# Side-chain edits in an antibody Fv directed at an MmcQ/YjbR family protein

The surface covered by the binder comprised the target's N-terminal helix, the loop and acidic strand that follow it, and parts of the helices near the C-terminus. The target was an MmcQ/YjbR family DNA-binding protein from Pseudomonadota, and the binder was an antibody Fv. All structures and effects on binding were computed, not measured.

Target sequence: MTSWQVAHELALSLPHAEERDHFGSPSFRVGGKIFAQLSKQSSKHDREAPRALVKLSSADQAALTLSDPETFSLVPSWGQHGWTYIELATADTSMLHDLLWQSWRLVAPRKWIAAHEARNRDFVR

Starting design: VH: EVQLLESGGGLVQPGGSLRLSCAASGFAFGRYKMSWVRQAPGKGLEWVSSITQSGDSTYYADSVKGRFTISRDNSKNTLYLQMNSLRAEDTAVYYCARLELSIDPRGTGTQVWGQGTTVTVSS VL: QAVLTQPASLSASPGASASLTCTLRSGYNVDDYFIYWYQQKPGSPPQYLLRYLSDDLKQQGSGVPSRFSGSKDASANAGILLISGLQSEDEADYYCMIRDSNDWVFGGGTKLTVL

Backbone model:
Amino acid sequence: MTSWQVAHELALSLPHAEERDHFGSPSFRVGGKIFAQLSKQSSKHDREAPRALVKLSSADQAALTLSDPETFSLVPSWGQHGWTYIELATADTSMLHDLLWQSWRLVAPRKWIAAHEARNRDFVR
Amino acid sequence: EVQLLESGGGLVQPGGSLRLSCAASGFAFGRYKMSWVRQAPGKGLEWVSSITQSGDSTYYADSVKGRFTISRDNSKNTLYLQMNSLRAEDTAVYYCARLELSIDPRGTGTQVWGQGTTVTVSS
Amino acid sequence: QAVLTQPASLSASPGASASLTCTLRSGYNVDDYFIYWYQQKPGSPPQYLLRYLSDDLKQQGSGVPSRFSGSKDASANAGILLISGLQSEDEADYYCMIRDSNDWVFGGGTKLTVL
């Protein structure tokens, strides 16, 4: 289970992440392109389960939606572009963090991906 | 070197106004949400206000809502707090802060806090 | 009722350990939040020490010794800052903080005295 608060903090931790708020439903962008979105943060009277939206490869989307359909589902009309709902109530937090990184890598400018990977290569043995 | 430097504090009468500024340097200011946090003499920390990276959204503590306005100018790397209708309970040191972490390749997090500027609201 | 409650003071001896608690009000679940910890010395701004969600998701502050660590006591609905190997320079005020929606909420602070 992942809280809305934690999902929000994780999305903003990614390099060059910019938040745009739209009526309490934030989107997260890199280079002007969306890599994640969160549902509106619920009030005490709102009973909708919170969820995240990320872009996945077609292979990962297919594998996750098949193996864990309670957590992962296609976005109507957008699923063919890799956009995938993640139910935060059932999502593992470390997995969500990894999927946010994967979405970022699919969306980010190539030079920013290369710069990030160069720093990691210099740091990790 | 990463720095935040506040200015614009001073002595003001109740009902008066002040505008605080915070000059940022050494980091990509426009990438981060920015915040004001205050501390009354001998008291604890109190979050006052935050603003998103683009300035599209602003958030306020109930104690200042309607009286204070946070803003930013990313071309000047500067954060502002316009304080109107000041009250004695607004007397505090006001800190400019980047509360969102910058995480380095080793996985350690950094926040940035200014040294603060003092606002005194007294007759 | 305050969202975060910290004891006003705590004393411990040099070389011992101090366990500082940050209890969330009823209606908040400590497992849903990163618990941020700050040290503040007189005349200085707060210094970020660490944040803790779980053993898998935590971030130490830059230059903060590993003898400062975070944990949680879910049964008490509390975040915990553990300071081991206490040194005289650890005498300070300590604050916890959480992010509640778009608000940042601080605890009242604990004054740690090292005798």

Numbering is sequential along each chain. Binder residues are labelled VH or VL, and unlabelled residues belong to the target. Each variant was made from, and compared with, the best design at that point, called the parent.

## CDR-H3 and VL along the N-terminal helix

VH S102R, in CDR-H3, was predicted to be beneficial and was carried forward. The serine had made no steady target contact, whereas the arginine grazed Leu12, His16 and Ala17, where the helix runs into the loop. Its longer reach may have helped, but the pose also shifted and some VL contacts were lost, leaving the cause uncertain.

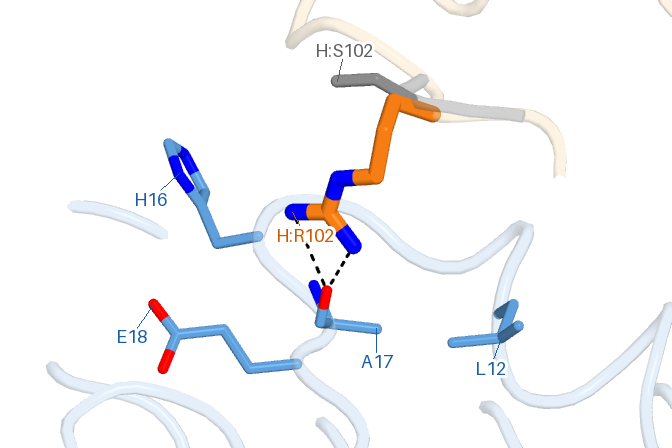
VH S102R near target Leu12, His16, Ala17 and Glu18 (blue), with the old side chain in gray, the new one in orange and the old binder laid onto the new pose. The close-ups each come from a single predicted structure, whose polar contacts are dashed; the text goes by what most predictions agree on, which may be fewer bonds.

The combination of VL R51F, L53I and R99N left predicted binding essentially unchanged and was not kept. Phenylalanine at VL framework position 51 lost the arginine's faint contacts with Glu9 and Ser13, VL Ile53 lay against Val6 as the leucine had, and packing at VL position 99 moved from Gln5 to Glu9. In the shifted pose, CDR-H3 gained contacts with Leu12 and Ser13, so gains may have offset losses.

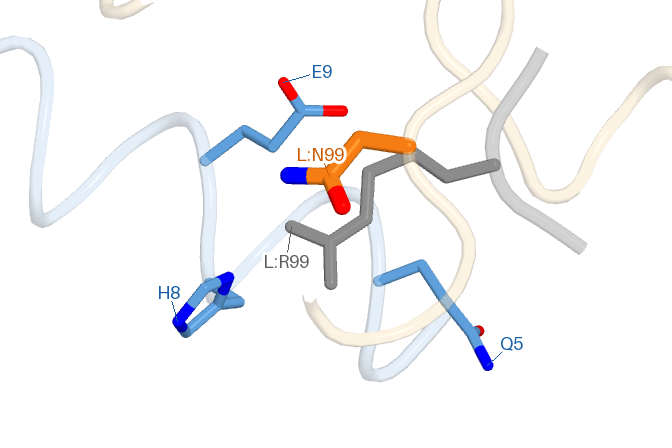
VL R99N with target Gln5, His8 and Glu9.

## The acidic strand and the neighbouring helix

VH K33Y, in CDR-H1, was predicted to be neutral, and the parent was retained. The lysine's salt bridge to Glu19 gave way to a hydrogen bond and packing with the same residue, apparently a comparable interaction.

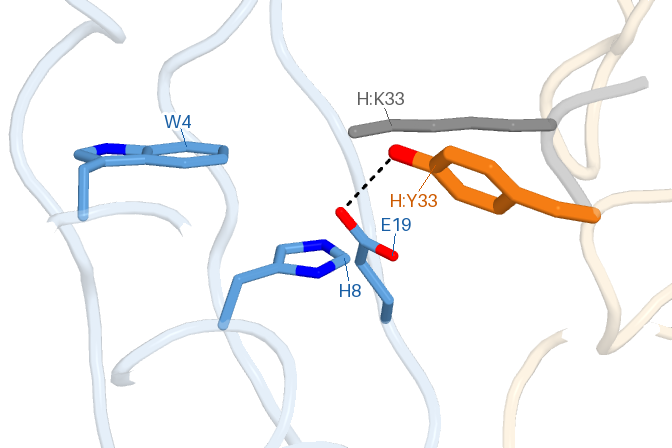
VH K33Y with target Trp4, His8 and Glu19.

VH E100K ranked far worse and was discarded. This CDR-H3 glutamate had sat near the like charge of Glu19, so a lysine might have seemed complementary, yet the variant could not be placed reliably on the target. One possibility is that another positive charge was poorly tolerated in a binding site already containing VH Lys33 and VH Arg102.

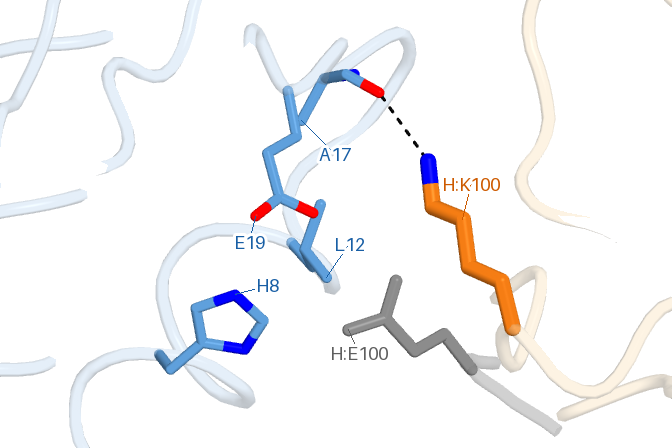
VH E100K with target His8, Leu12, Ala17 and Glu19.

A variant combining VH K33W, VH D56I and VL S101T came out far behind in the prediction and was dropped. In the parent, VH Lys33 had paired with Glu19, VH Asp56 had lain near the similarly charged Asp21, and VL Ser101 had made a backbone hydrogen bond to Gln41. No dependable pose emerged. The bulkier or branched side chains may have fitted poorly, but no single edit could be blamed.

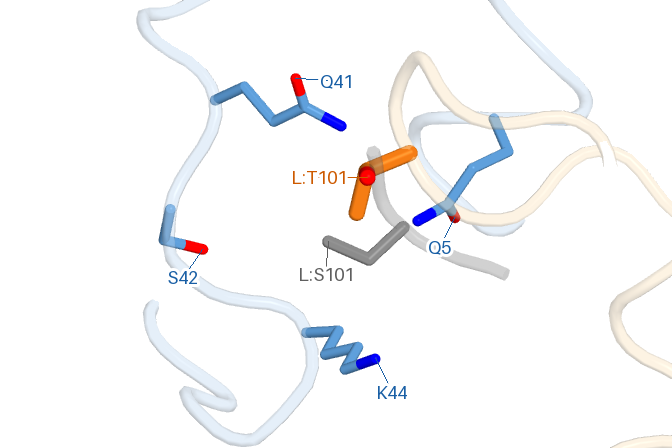
VL S101T with target Gln5, Gln41, Ser42 and Lys44.

VL F34N, in CDR-L1, was predicted to be strongly deleterious and was rejected. The phenylalanine had rested on Glu9 and Leu10, and with asparagine the binding mode became uncertain. A small polar amide probably could not replace the ring's broad nonpolar contact with the helix.

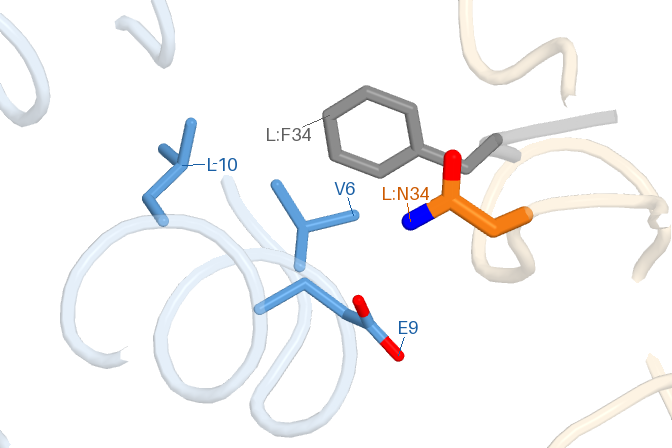
VL F34N with target Val6, Glu9 and Leu10.

## VH between the strand and the C-terminal helix

Together, VH K33R, Q53K and P105D greatly reduced predicted binding, and the parent stood. The contacts did not explain this. VH Arg33 preserved the salt bridge to Glu19. VH Lys53, replacing a glutamine that only skimmed the strand, packed against Glu19 and Arg20 and hydrogen-bonded to the Glu19 backbone. VH Asp105 kept the proline's packing with Arg119 and added a salt bridge. Lost loop rigidity or the cost of desolvating new charges may have outweighed these gains, but the edits were not separated.

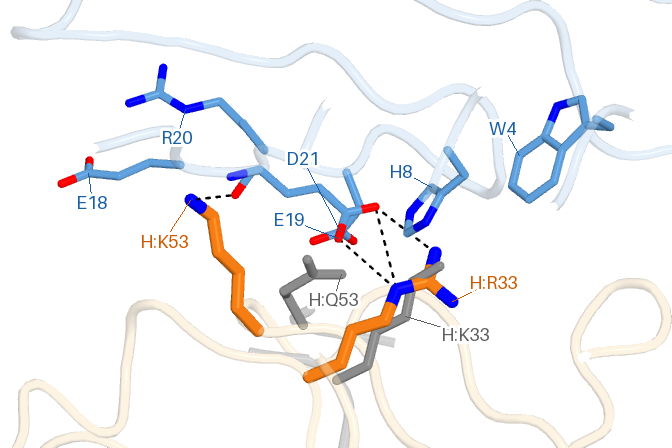
VH Q53K and VH K33R with target Trp4, His8, Glu18, Glu19, Arg20 and Asp21.

VH R106S ranked better and became the new parent. Both the arginine and the serine made only glancing contact with Arg119. Removing a positive charge near this basic target residue may have eased repulsion.

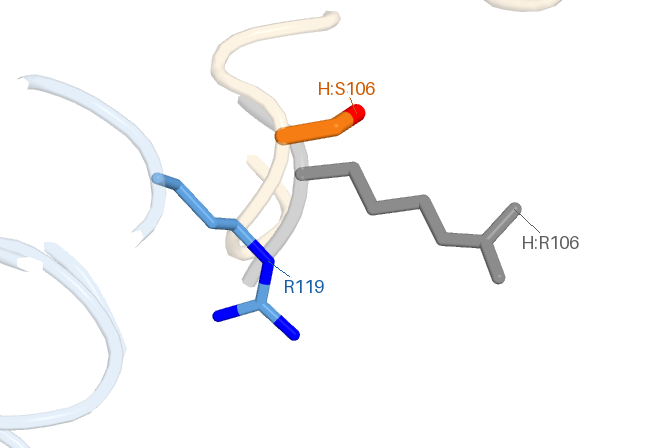
VH R106S with target Arg119.

## CDR-H3 and CDR-L1 around the helix and strand

VH E100K, repeated in the parent that now carried VH Ser106, was again expected to hurt severely and was not adopted. The glutamate had still been close to Glu19, and lysine again yielded no trustworthy pose. Removing a positive charge elsewhere in CDR-H3 had therefore not made this one acceptable.

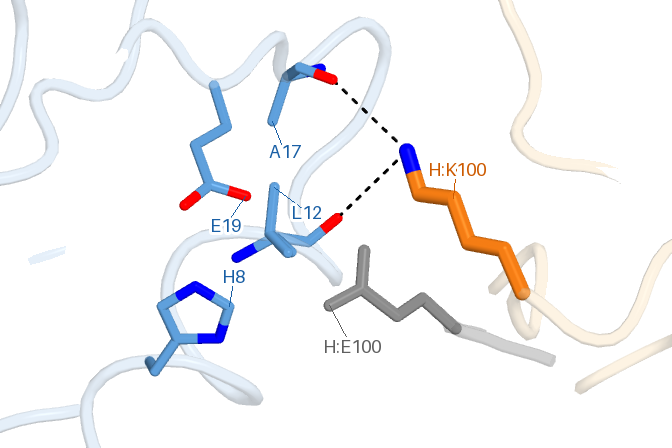
VH E100K with target His8, Leu12, Ala17 and Glu19.

With VL F34H, predicted binding was sharply reduced, so phenylalanine stayed. It had covered Val6, Glu9 and Leu10, whereas the histidine variant could not be positioned with confidence. Taken with the asparagine result, this suggested that the patch needed a large hydrophobic side chain and that aromaticity alone was insufficient.

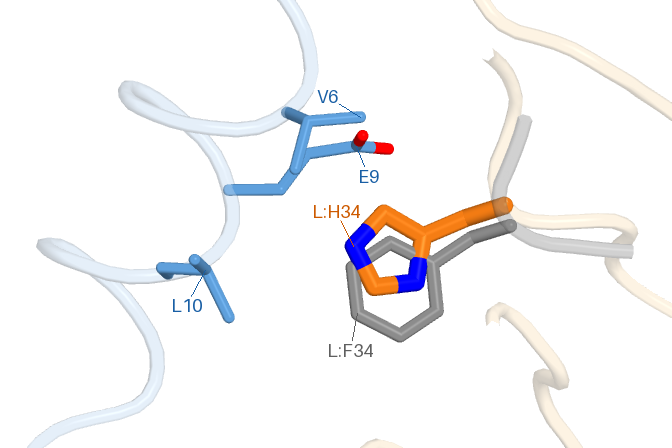
VL F34H with target Val6, Glu9 and Leu10.

VH E100D came out ahead in the prediction and was kept. The shorter aspartate had no steady target contact, and the close approach to Glu19 disappeared. The pose shifted: VH Gln53 gained contacts with Glu18 and the Ala17 backbone, while salt bridges from VH Arg31 to Glu18 and from VH Lys33 to Glu19 were lost. Given the results with lysine, the benefit plausibly came from drawing the acid back from Glu19 while preserving the loop's charge.

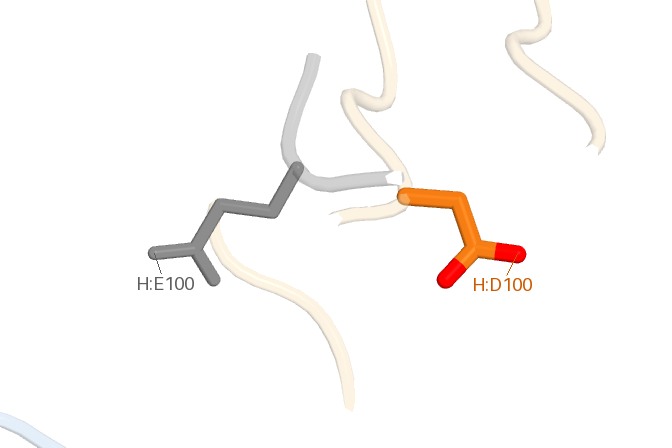
VH E100D, with the old binder laid onto the new pose and no target residue near enough to be drawn.

## The helical surface around Leu10 and His97

The joint edits VH I103F, VL L57F and VL R99L improved predicted binding, and all entered the parent. Where the isoleucine had contacted only Ser13, VH Phe103 also reached Leu10 and His97 and formed a main-chain hydrogen bond with the Ser13 backbone. VL Phe57, in CDR-L2, retained the leucine's contacts with Leu10, Thr93 and His97 and added Ser94. VL Leu99 exchanged a salt bridge to Glu9 for packing against it, and elsewhere VH Lys33 regained its salt bridge to Glu19. Broader nonpolar coverage was a plausible explanation, although the share of each edit remained unknown.

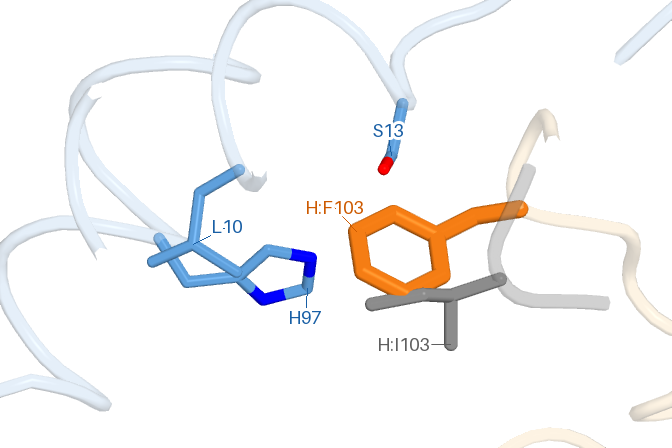
VH I103F with target Leu10, Ser13 and His97.

## The CDR-L1 and CDR-H1 contacts

VL D32S ranked about level with the parent and was set aside. The backbone hydrogen bond to Ser3 persisted although packing with that residue was lost, suggesting that the main chain mattered more here than the carboxylate.

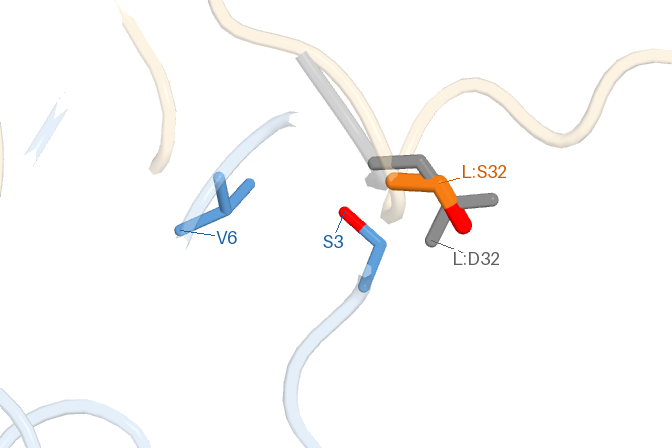
VL D32S with target Ser3 and Val6.

Predicted binding was also little changed by VH K33A, which was not retained. Alanine gave up the lysine's packing against Leu12 and its salt bridge to Glu19, while VH Thr52 picked up contacts with Glu18. The salt bridge thus appeared dispensable, perhaps because neighbouring contacts compensated.

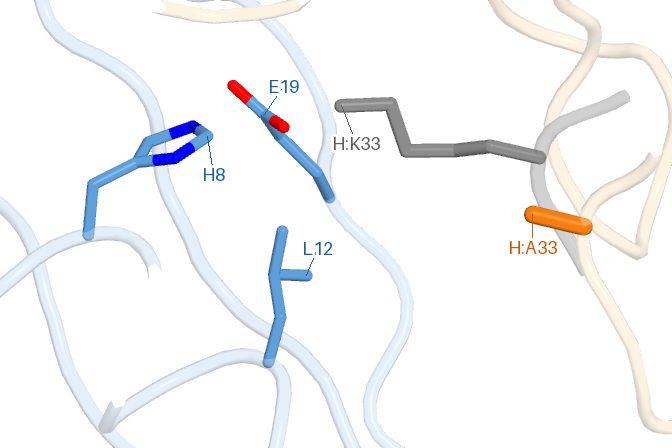
VH K33A with target His8, Leu12 and Glu19.

VH R31D was expected neither to help nor to hurt appreciably, and the parent remained. The arginine had lain against Trp112, whereas the aspartate only brushed His16. Tolerance of a charge reversal suggested that this position contributed little on balance.

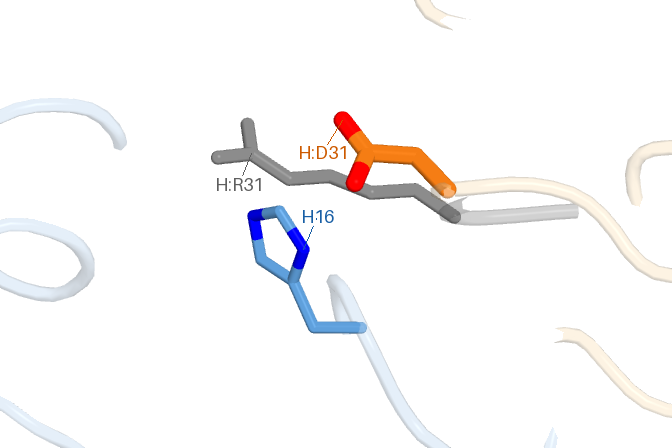
VH R31D with target His16, the old binder laid onto the new pose.

## The complete interface

The best design carried VH E100D, S102R, I103F and R106S with VL L57F and R99L. It ranked far better than the starting design in the prediction, and its interface was modelled with confidence.

Final design: VH: EVQLLESGGGLVQPGGSLRLSCAASGFAFGRYKMSWVRQAPGKGLEWVSSITQSGDSTYYADSVKGRFTISRDNSKNTLYLQMNSLRAEDTAVYYCARLDLRFDPSGTGTQVWGQGTTVTVSS VL: QAVLTQPASLSASPGASASLTCTLRSGYNVDDYFIYWYQQKPGSPPQYLLRYLSDDFKQQGSGVPSRFSGSKDASANAGILLISGLQSEDEADYYCMILDSNDWVFGGGTKLTVL

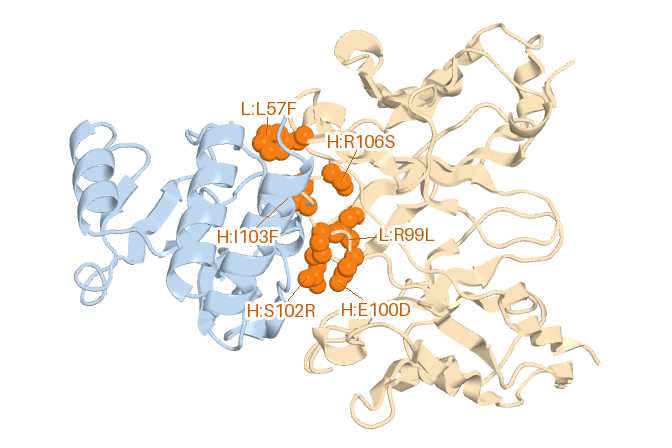
The whole final complex, with the target in pale blue, the binder in pale orange and side chains that differ from the start as orange spheres.

The predictions favored hydrophobic coverage of the target's N-terminal helix and the surface beside it. The clearest preference was for VL Phe34 over Glu9 and Leu10. VH Phe103 and VL Phe57 around Leu10 and His97, with VL Leu99 against Glu9, were supported as a group. Glu9 still had polar partners in VL Tyr36 and VL Arg51.

In CDR-H3, the predictions favored a short acid at VH position 100, an arginine at VH position 102 reaching the backbone of Leu12 and Ala17, and a small neutral residue at VH position 106. VH Pro105 lay against His116, Arg119, Asn120 and Phe123, although it was never edited alone. VH positions 31 and 33 and VL position 32 tolerated the single edits tried.

The changes to avoid were smaller polar residues at VL position 34 and lysine at VH position 100. Apparent charge pairing was a poor guide on this surface: a variant that added a salt bridge ranked far worse, while one that removed a salt bridge left predicted binding about the same.